# Replacements in a nanobody modelled against a methylated-DNA--[protein]-cysteine S-methyltransferase

The target was methylated-DNA--[protein]-cysteine S-methyltransferase from Candidatus Altarchaeota, or possibly one domain of it.

Target sequence: MALESDLARYYNGRVVDFSGYELDLTYSTGFQKMVWRVVRKIPYGKTLTYREVAEALGMPKAARAVGNALNENPTPILIPCHRVVGSRDIGGFRGGSALKKRLLKLEGVL

Starting nanobody, numbered sequentially along the chain: QVQLVESGGGLVQVGGSLRLSCVVSGSASILLIMGWYRQAPGKRREMVADIFLAGYTNYAGSVKGRFTISRDNAKKTSYLQMNNVKPEDTGVYYCRLEEGDDYWGQGTQVTVSS

Predicted complex (target, then binder):
């Protein structure tokens, strides 16, 4: 699969499944890797809250730690951290809230 | 080291039922996401169902309403209950464990016959 072609398709509004791309997680902690596994399961056009991700990990009180892990995401889009939102707002994003809003609008969430 | 062993495969008649089991052994940690995938001859491996430690489940559209995934954490086992099977359910069924690392079983054959 050609990653650059799939990214171009994604940014043109096509539904693309990136779950088949292997990631270099050399510098990720065990906790970060578990967060990545949960987040990569969030389908295009859907969201989970930080709390819901923490609950999926079996760690319901770890929402802040989930947020910290997602802020260190090495590969946005392939690990779709933009699909993780706050319960009352869209929450933060490493690339800024404007980019997060654009990605969510692209996917039809907003 | 982590090992996944599937069992319960075999022949089943159209409309029948079959239950697959996957036992995880070795030093796996929390068994975060246990899943079942299948591969028919000449086709790509596809997701059938998965179940999170917290109990959330996902199903492929083609099996929704007919298959049920469950888990027994004490036995480190996932189950796939296959009801009302169809010829298109024929294939090799693989269990998967996703946590920090990604683990697969060797597969068990399911053949649906009339």
């Amino acid at each position: 699969m050609a990653l650059e072609s799939d990214l171009a398709r994604y940014y043109n509004g096509r539904v693309v499944d990136f779950s088949g791309y292997e990631l270099d997680l050399t510098y990720s902690t065990g906790f970060q890797k578990m967060v990545w596994r949960v987040v990569r399961k969030i389908p295009y056009g859907k969201t989970l809250t930080y709390r819901e991700v923490a609950e999926a990990l079996g760690m319901p009180k770890a929402a802040r730690a989930v947020g910290n892990a997602l802020n260190e995401n090495p590969t946005p889009i392939l690990i779709p951290c933009h699909r993780v939102v706050g319960s009352r707002d869209i929450g933060g994003f490493r690339g800024g809230s404007a980019l997060k809003k654009r990605l969510l609008k692209l996917e039809g969430v907003l | 080291q982590v090992q996944l062993v599937e069992s319960g495969g075999g022949l089943v008649q159209v409309g029948g039922s079959l239950r697959l089991s996957c036992v995880v052994s070795g030093s796996a940690s929390i068994l975060l996401i246990m899943g079942w995938y299948r591969q028919a001859p000449g086709k790509r491996r596809e997701m059938v169902a998965d179940i999170f430690l917290a109990g959330y489940t996902n199903y492929a559209g083609s099996v929704k309403g007919r298959f049920t995934i469950s888990r027994d954490n004490a036995k480190k086992t996932s189950y796939l209950q296959m009801n009302n099977v169809k010829p298109e359910d024929t294939g090799v069924y693989y269990c998967r464990l996703e946590e920090g690392d990604d683990y697969w079983g060797q597969g068990t054959q399911v053949t649906v016959s009339s």

All structures and effects on binding were computed predictions, not measurements.

## The CDR loops along the target helices

The D102F mutant was predicted to bind more weakly than the starting nanobody, which remained the parent sequence. Asp102 in CDR3 had rested against target Arg37 and formed a salt bridge with it. Phenylalanine cannot pair with that charge, a possible cause, but the mutant could not be placed reliably on the target.

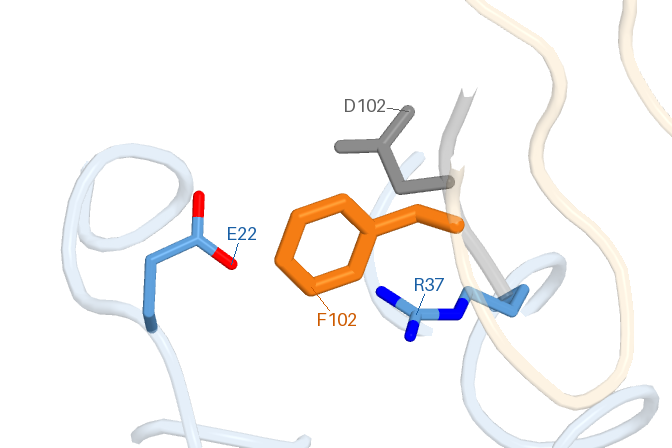
D102F near target Glu22 and Arg37, with the old side chain in gray, the new one in orange and target residues in blue. Throughout, dashed lines are the polar contacts of just the one model drawn; a bond that most other predictions lack is treated as absent in the text.

With L32I and A54V together, predicted affinity decreased sharply, and neither was kept. Leu32 in CDR1 had contacted target Met34 and Leu57, and Ala54 in CDR2 had touched target Ala56. Both new side chains branch close to the backbone and may have fitted poorly against these helical residues. No dependable complex emerged, and their effects could not be separated.

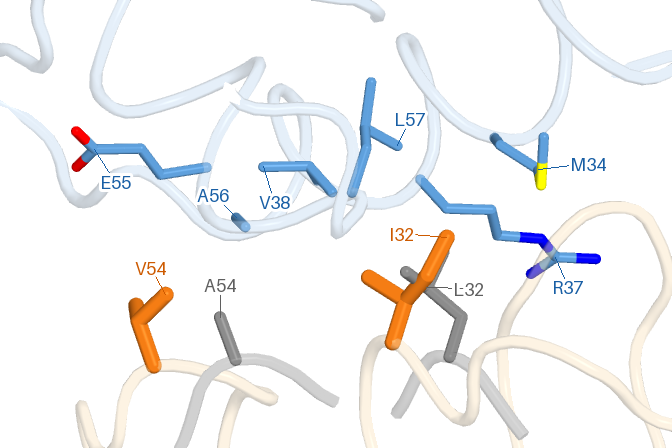
L32I and A54V with target Met34, Val38, Ala56 and Leu57.

The S29A/D101E mutant had weaker predicted binding and was set aside. Position 29 in CDR1 made no consistent contact as serine or alanine. In CDR3, Asp101 had only grazed target Lys33 and Arg37, whereas the longer glutamate formed a salt bridge with Lys33. These contacts did not explain the decrease, but showed that an extra ion pair need not improve a design.

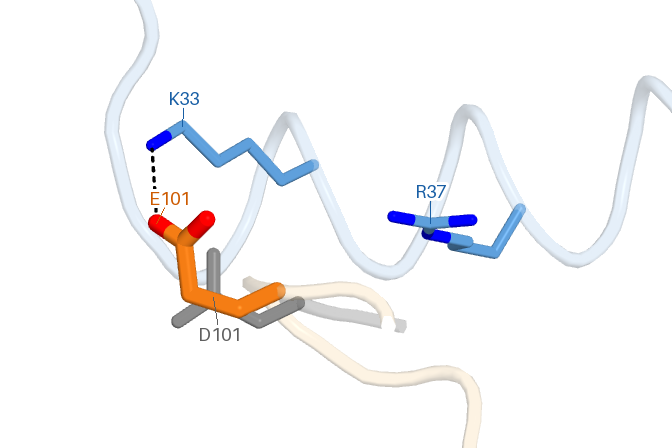
D101E beside target Lys33 and Arg37.

Combining F52N, L53F and G100L was predicted to be strongly deleterious, leaving the parent sequence unchanged. Phe52 in CDR2 had lain against target Val38, Lys41 and Ala56, while Leu53 and the CDR3 residue Gly100 had only brushed the target. Exchanging the ring for a small polar amide plausibly removed useful nonpolar contact, although the mutant's position was uncertain and no replacement was isolated.

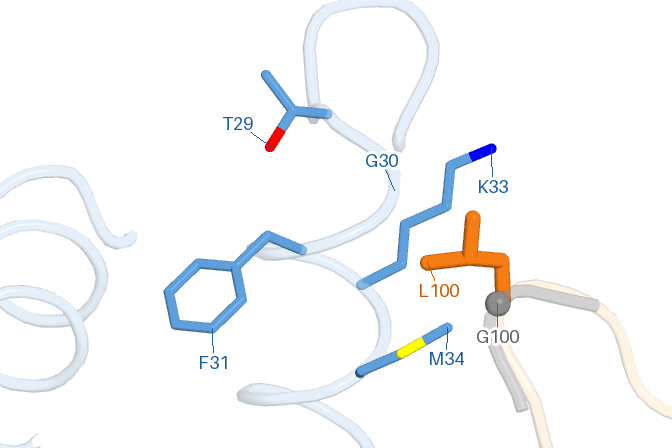
G100L, overlaid on the parent's pose, near target Gly30, Lys33 and Met34.

## CDR1 and CDR2 around target Met34 and Ala56

The I30V/A54G mutant was predicted to bind more tightly and became the parent sequence. Val30 in CDR1 preserved the contact that isoleucine had made with target Met34. Where Ala54 had simply touched target Ala56, Gly54 formed a hydrogen bond with it, backbone to backbone, and nanobody Tyr56 gained contact with target Glu55. Glycine's small size and flexibility may have let CDR2 settle closer to the helix, though Val30 could also have contributed.

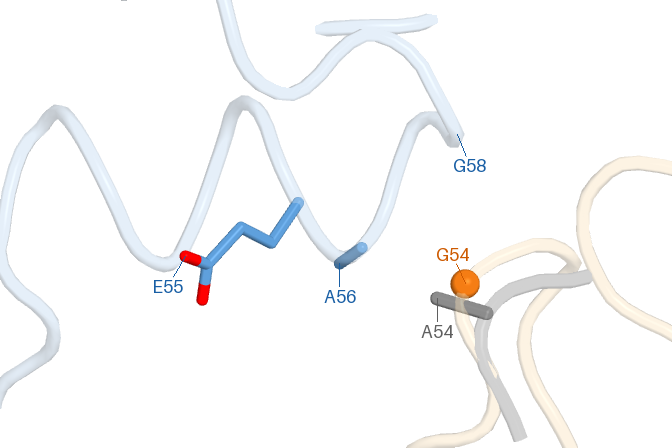
A54G next to target Glu55, Ala56 and Gly58.

Predicted binding was much weaker with I33D and Y56R, and the pair was discarded. Ile33 in CDR1 had leaned on target Arg37 and Lys41. Tyr56 in CDR2 had contacted target Glu55 and Ala56 and hydrogen-bonded to the glutamate. Each new charge looked complementary to its neighbours, yet no reliable binding mode was found. Nonpolar surface may have mattered more, since arginine and lysine offer hydrocarbon stems as well as charged tips.

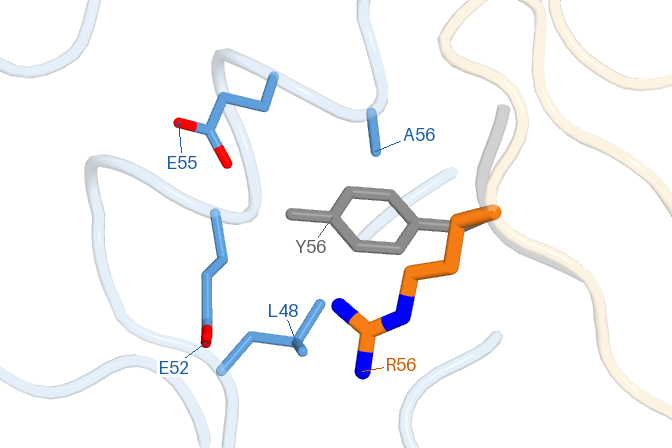
Y56R, overlaid on the parent's pose, with target Leu48, Glu52, Glu55 and Ala56.

For the F52R/D101Y/D102E mutant, predicted affinity fell steeply, and the parent sequence was retained. Arginine replaced the ring lying on target Val38, Lys41 and Ala56, and might have been repelled by the lysine. The CDR3 replacements altered a marginal contact (Asp101) and a salt bridge (Asp102), both with target Arg37. Without a trustworthy model of the complex, the loss could not be apportioned.

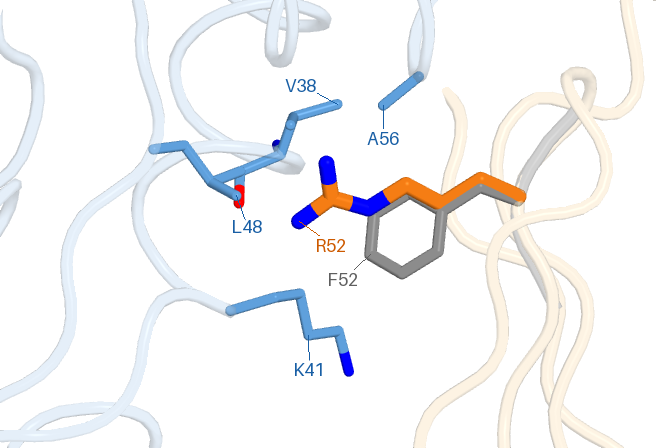
F52R, overlaid on the parent's pose, among target Val38, Lys41, Leu48 and Ala56.

Together, L32V and D101E were predicted to be highly deleterious and were not carried forward. In this parent sequence Leu32 reached target Met34, Val38 and Leu57, whereas Asp101 scarcely met target Arg37. Valine may have been too short to span that hydrophobic patch. However, the mutant's placement was unresolved, and D101E had already appeared in a mutant with weaker predicted binding.

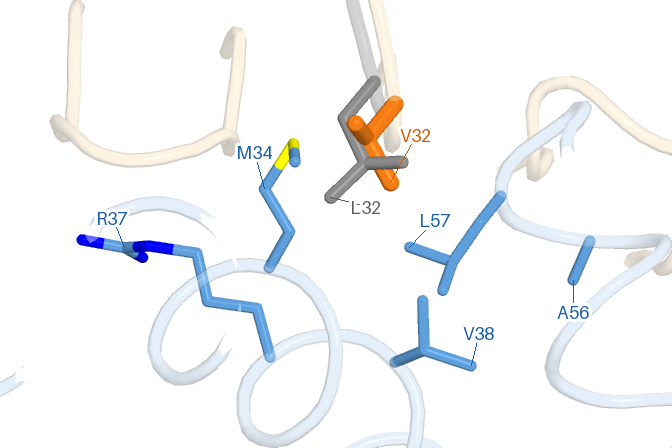
L32V facing target Met34, Val38 and Leu57.

The F52L/Y56G/E99L mutant was also predicted to bind far more weakly, so the parent sequence stood. It removed the CDR2 rings that had covered target Val38, Lys41, Glu55 and Ala56. Glu99 in CDR3 had made a backbone hydrogen bond to target Arg37, which leucine could in principle preserve. Lost aromatic surface was therefore a reasonable explanation, but no convincing complex was available to support it.

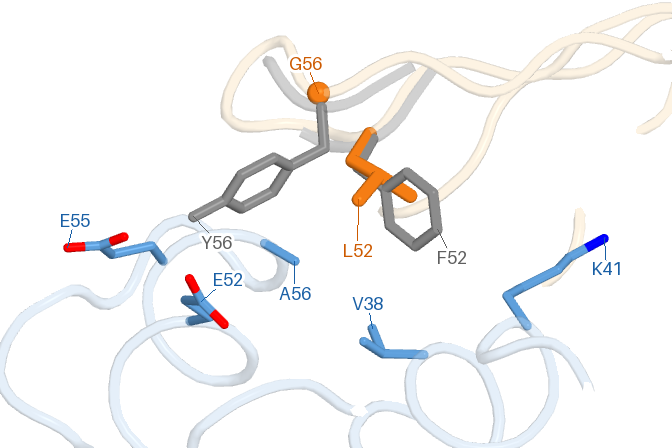
F52L and Y56G, overlaid on the parent's pose, with target Val38, Lys41, Glu55 and Ala56.

## The CDR3 tip and the surface around target Lys41

With N58L, E99S and G100L, predicted affinity increased, and this mutant became the parent sequence. Asn58 in CDR2 had hardly reached target Lys41, but leucine packed against it, as nanobody Asp50 now did too. Ser99 kept the backbone hydrogen bond to target Arg37. Leu100 settled on target Gly30, where the absence of a side chain leaves room on the helix, in place of Gly100's glancing contacts with target Lys33, Met34 and Arg37.

Nanobody Asp102 lost its contact and salt bridge with target Arg37, so that pairing was dispensable here. Added nonpolar contact probably outweighed the loss, although the replacements were not tested separately.

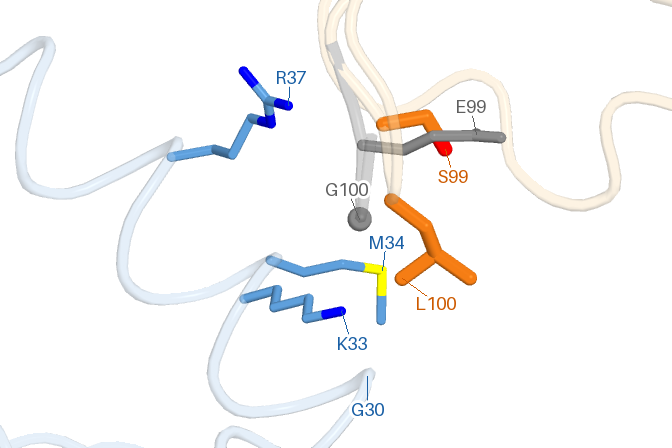
G100L and E99S along target Gly30, Lys33, Met34 and Arg37.

Y56W alone was predicted to be beneficial and was incorporated into the parent sequence. By this stage Tyr56 only skimmed target Leu48 and Ala56. Tryptophan lay against both and extended to target Lys41 and Ile42. Nanobody Leu32 also gained contact with target Arg37, and Leu58 with target Pro43. The larger indole ring apparently filled a space between the target's helices and loops that tyrosine had left open.

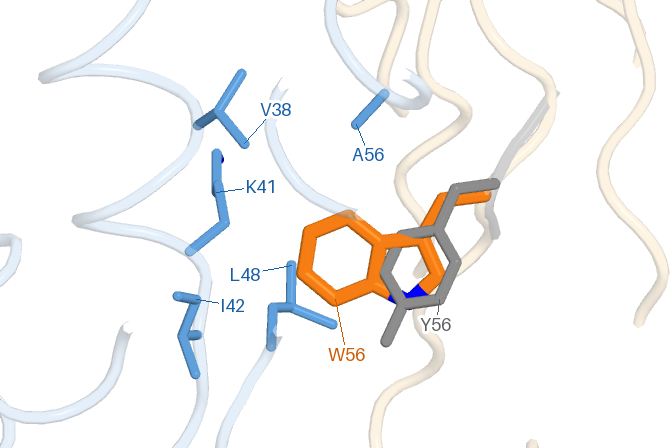
Y56W among target Val38, Lys41, Ile42, Leu48 and Ala56.

The W56Y/L58W mutant had weaker predicted binding and was not adopted. The restored tyrosine made only slight contact with target Ala56. Trp58 gave up leucine's packing on target Lys41 and Pro43 and merely grazed Lys41, Ile42 and Leu48, while nanobody Leu32 lost target Arg37. A tryptophan two positions along thus appeared unable to do the work of Trp56.

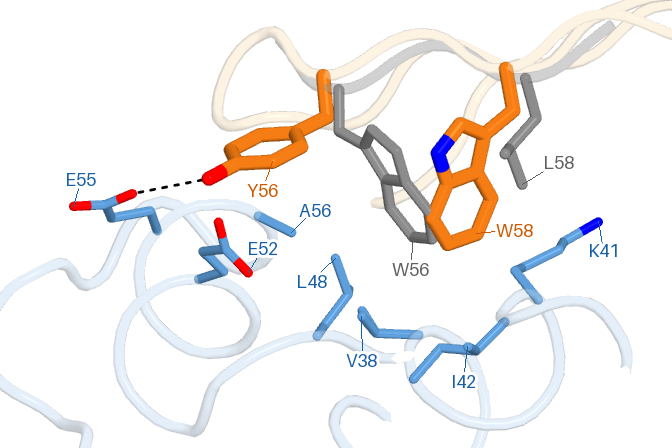
W56Y and L58W with target Lys41, Ile42, Leu48 and Ala56.

F52M was predicted to be roughly neutral, and the parent sequence kept phenylalanine. Methionine preserved the contacts with target Lys41 and Ala56 but not with Val38, which nanobody Ile33 and Trp56 picked up instead. In this setting a long, flexible hydrophobic side chain seemed an adequate substitute for the ring.

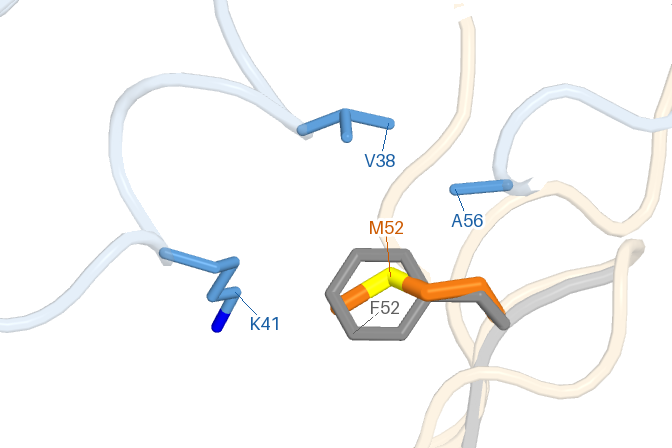
F52M against target Val38, Lys41 and Ala56.

L58E caused a large decrease in predicted affinity and was rejected. Leucine had packed against target Lys41 and Pro43, whereas glutamate only brushed the proline and formed no salt bridge with the lysine. The site appeared to reward a well-fitted nonpolar group over an opposite charge, which is costly to remove from water unless it finds a partner.

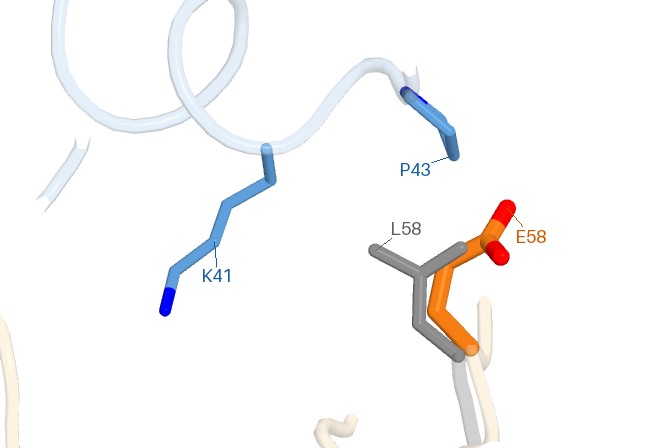
L58E near target Lys41 and Pro43.

## Side chains facing target Arg37, Lys41 and Leu57

The I33F mutant was predicted to bind much more weakly, and isoleucine stayed. Ile33 had fitted against target Arg37 and Lys41, but with phenylalanine the nanobody could not be positioned with confidence. The rigid ring may have been too bulky, suggesting that shape mattered here as well as hydrophobicity.

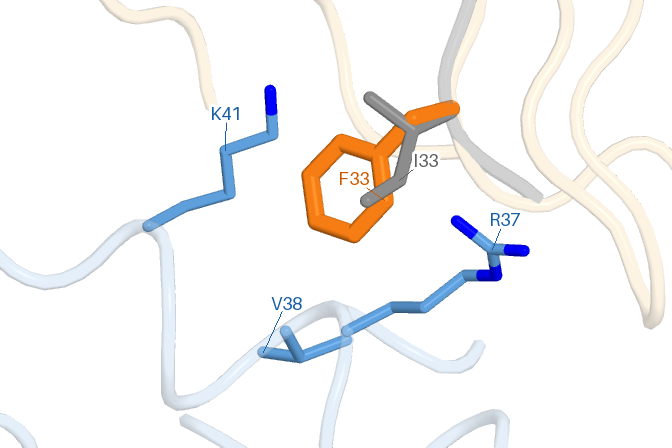
I33F, overlaid on the parent's pose, with target Arg37, Val38 and Lys41.

L32K was predicted to be strongly deleterious, so the parent sequence was unchanged. Leu32 had contacted target Met34, Arg37, Val38 and Leu57. Lysine kept the packing on Met34 and hydrogen-bonded to the backbone of Leu57, but lost the rest. That bond probably could not repay the lost packing and the placement of a positive charge on a largely hydrophobic patch.

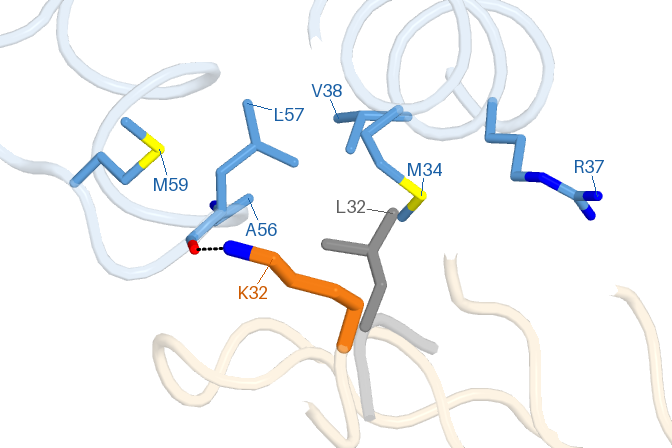
L32K with target Met34, Arg37, Val38 and Leu57.

For R96D with D101E, predicted binding was far weaker, and neither replacement was retained. Arg96 in CDR3 had sat close to the like charges of target Arg37 and Lys41, and Asp101 had made only fleeting contact with Arg37. Reversing the charge might have been expected to relieve repulsion, yet no credible complex resulted. The contacts did not account for this. Arg96 may have helped to organize its acidic nanobody neighbours, and D101E may have shared responsibility.

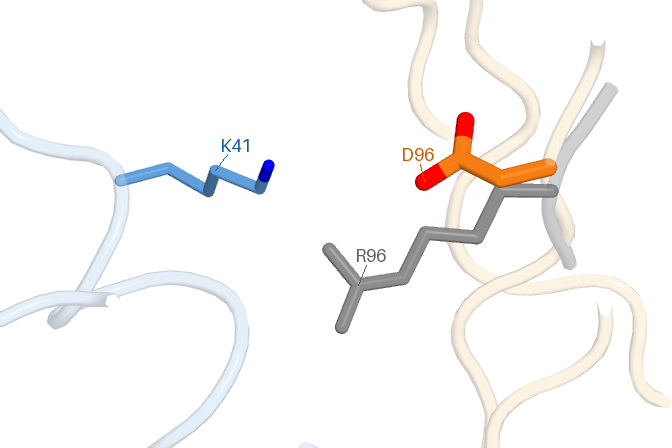
R96D near target Lys41.

L53I left predicted affinity essentially unchanged, and leucine remained in the parent sequence. Leu53 in CDR2 had rested on target Leu57 and Gly58, at the junction of a helix and a loop. Isoleucine kept only the Leu57 contact, suggesting that touching the glycine contributed little.

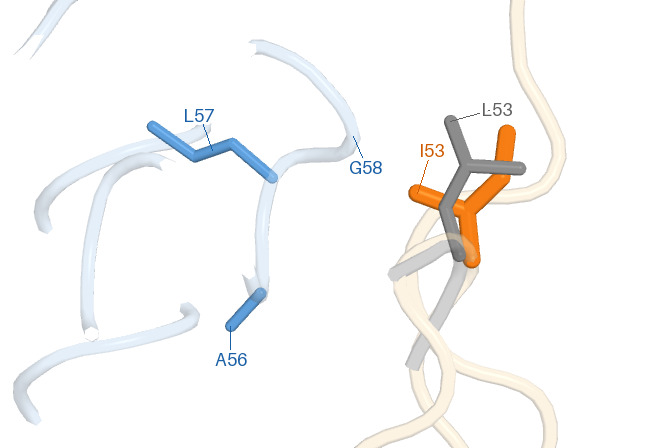
L53I beside target Ala56, Leu57 and Gly58.

With D50P, predicted affinity decreased greatly, and the replacement was not kept. Asp50 in CDR2 had both packed against target Lys41 and formed a salt bridge with it. Proline retained only the packing, and nanobody Trp56 lost contact with that lysine while nanobody Met47 gained it. The missing ion pair was a likely cause, although proline could also have distorted the backbone.

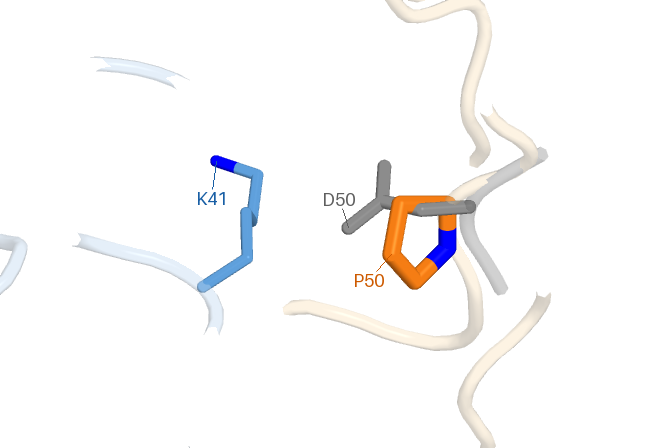
D50P next to target Lys41.

## The assembled interface

The best design was the parent sequence established by Y56W, carrying I30V, A54G, Y56W, N58L, E99S and G100L. It was predicted to bind far more tightly than the starting nanobody, and its interface was modelled with confidence.

Final sequence: QVQLVESGGGLVQVGGSLRLSCVVSGSASVLLIMGWYRQAPGKRREMVADIFLGGWTLYAGSVKGRFTISRDNAKKTSYLQMNNVKPEDTGVYYCRLESLDDYWGQGTQVTVSS

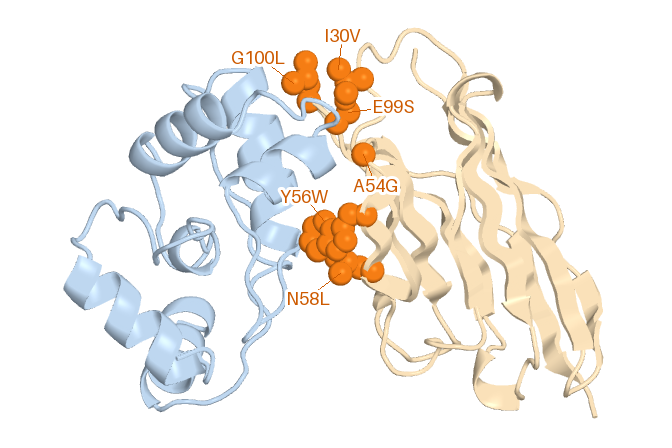
The final complex, with the target in pale blue, the nanobody in pale orange and side chains that differ from the start as orange spheres.

The predictions favored close nonpolar packing around target Arg37 and Lys41, together with specific polar partners for them. Nanobody Asp50 paired with Lys41, Glu98 paired with both residues, and framework Tyr37 hydrogen-bonded to Lys41. The backbone bond from position 99 to Arg37 formed with either glutamate or serine.

In CDR1, the predictions favored leucine at 32 for the patch of target Met34, Val38 and Leu57, and a compact aliphatic residue, isoleucine, at 33. In CDR2, they favored phenylalanine or methionine at 52, leucine or isoleucine at 53, tryptophan at 56 to reach target Ile42 and Leu48, and leucine at 58 against target Lys41 and Pro43. Val30, Gly54 and Leu100 belonged to favorable combinations, but their individual contributions remained unknown.

The predictions argued against lysine at 32, an aromatic ring at 33, proline at 50 and glutamate at 58. Less directly, they also disfavored β-branched residues at 32, polar residues at 52, charge reversal at 96 and glutamate at 101, all seen only alongside other replacements. On this surface, fitting a hydrophobic side chain to the available space was more often predicted to help than adding a complementary charge.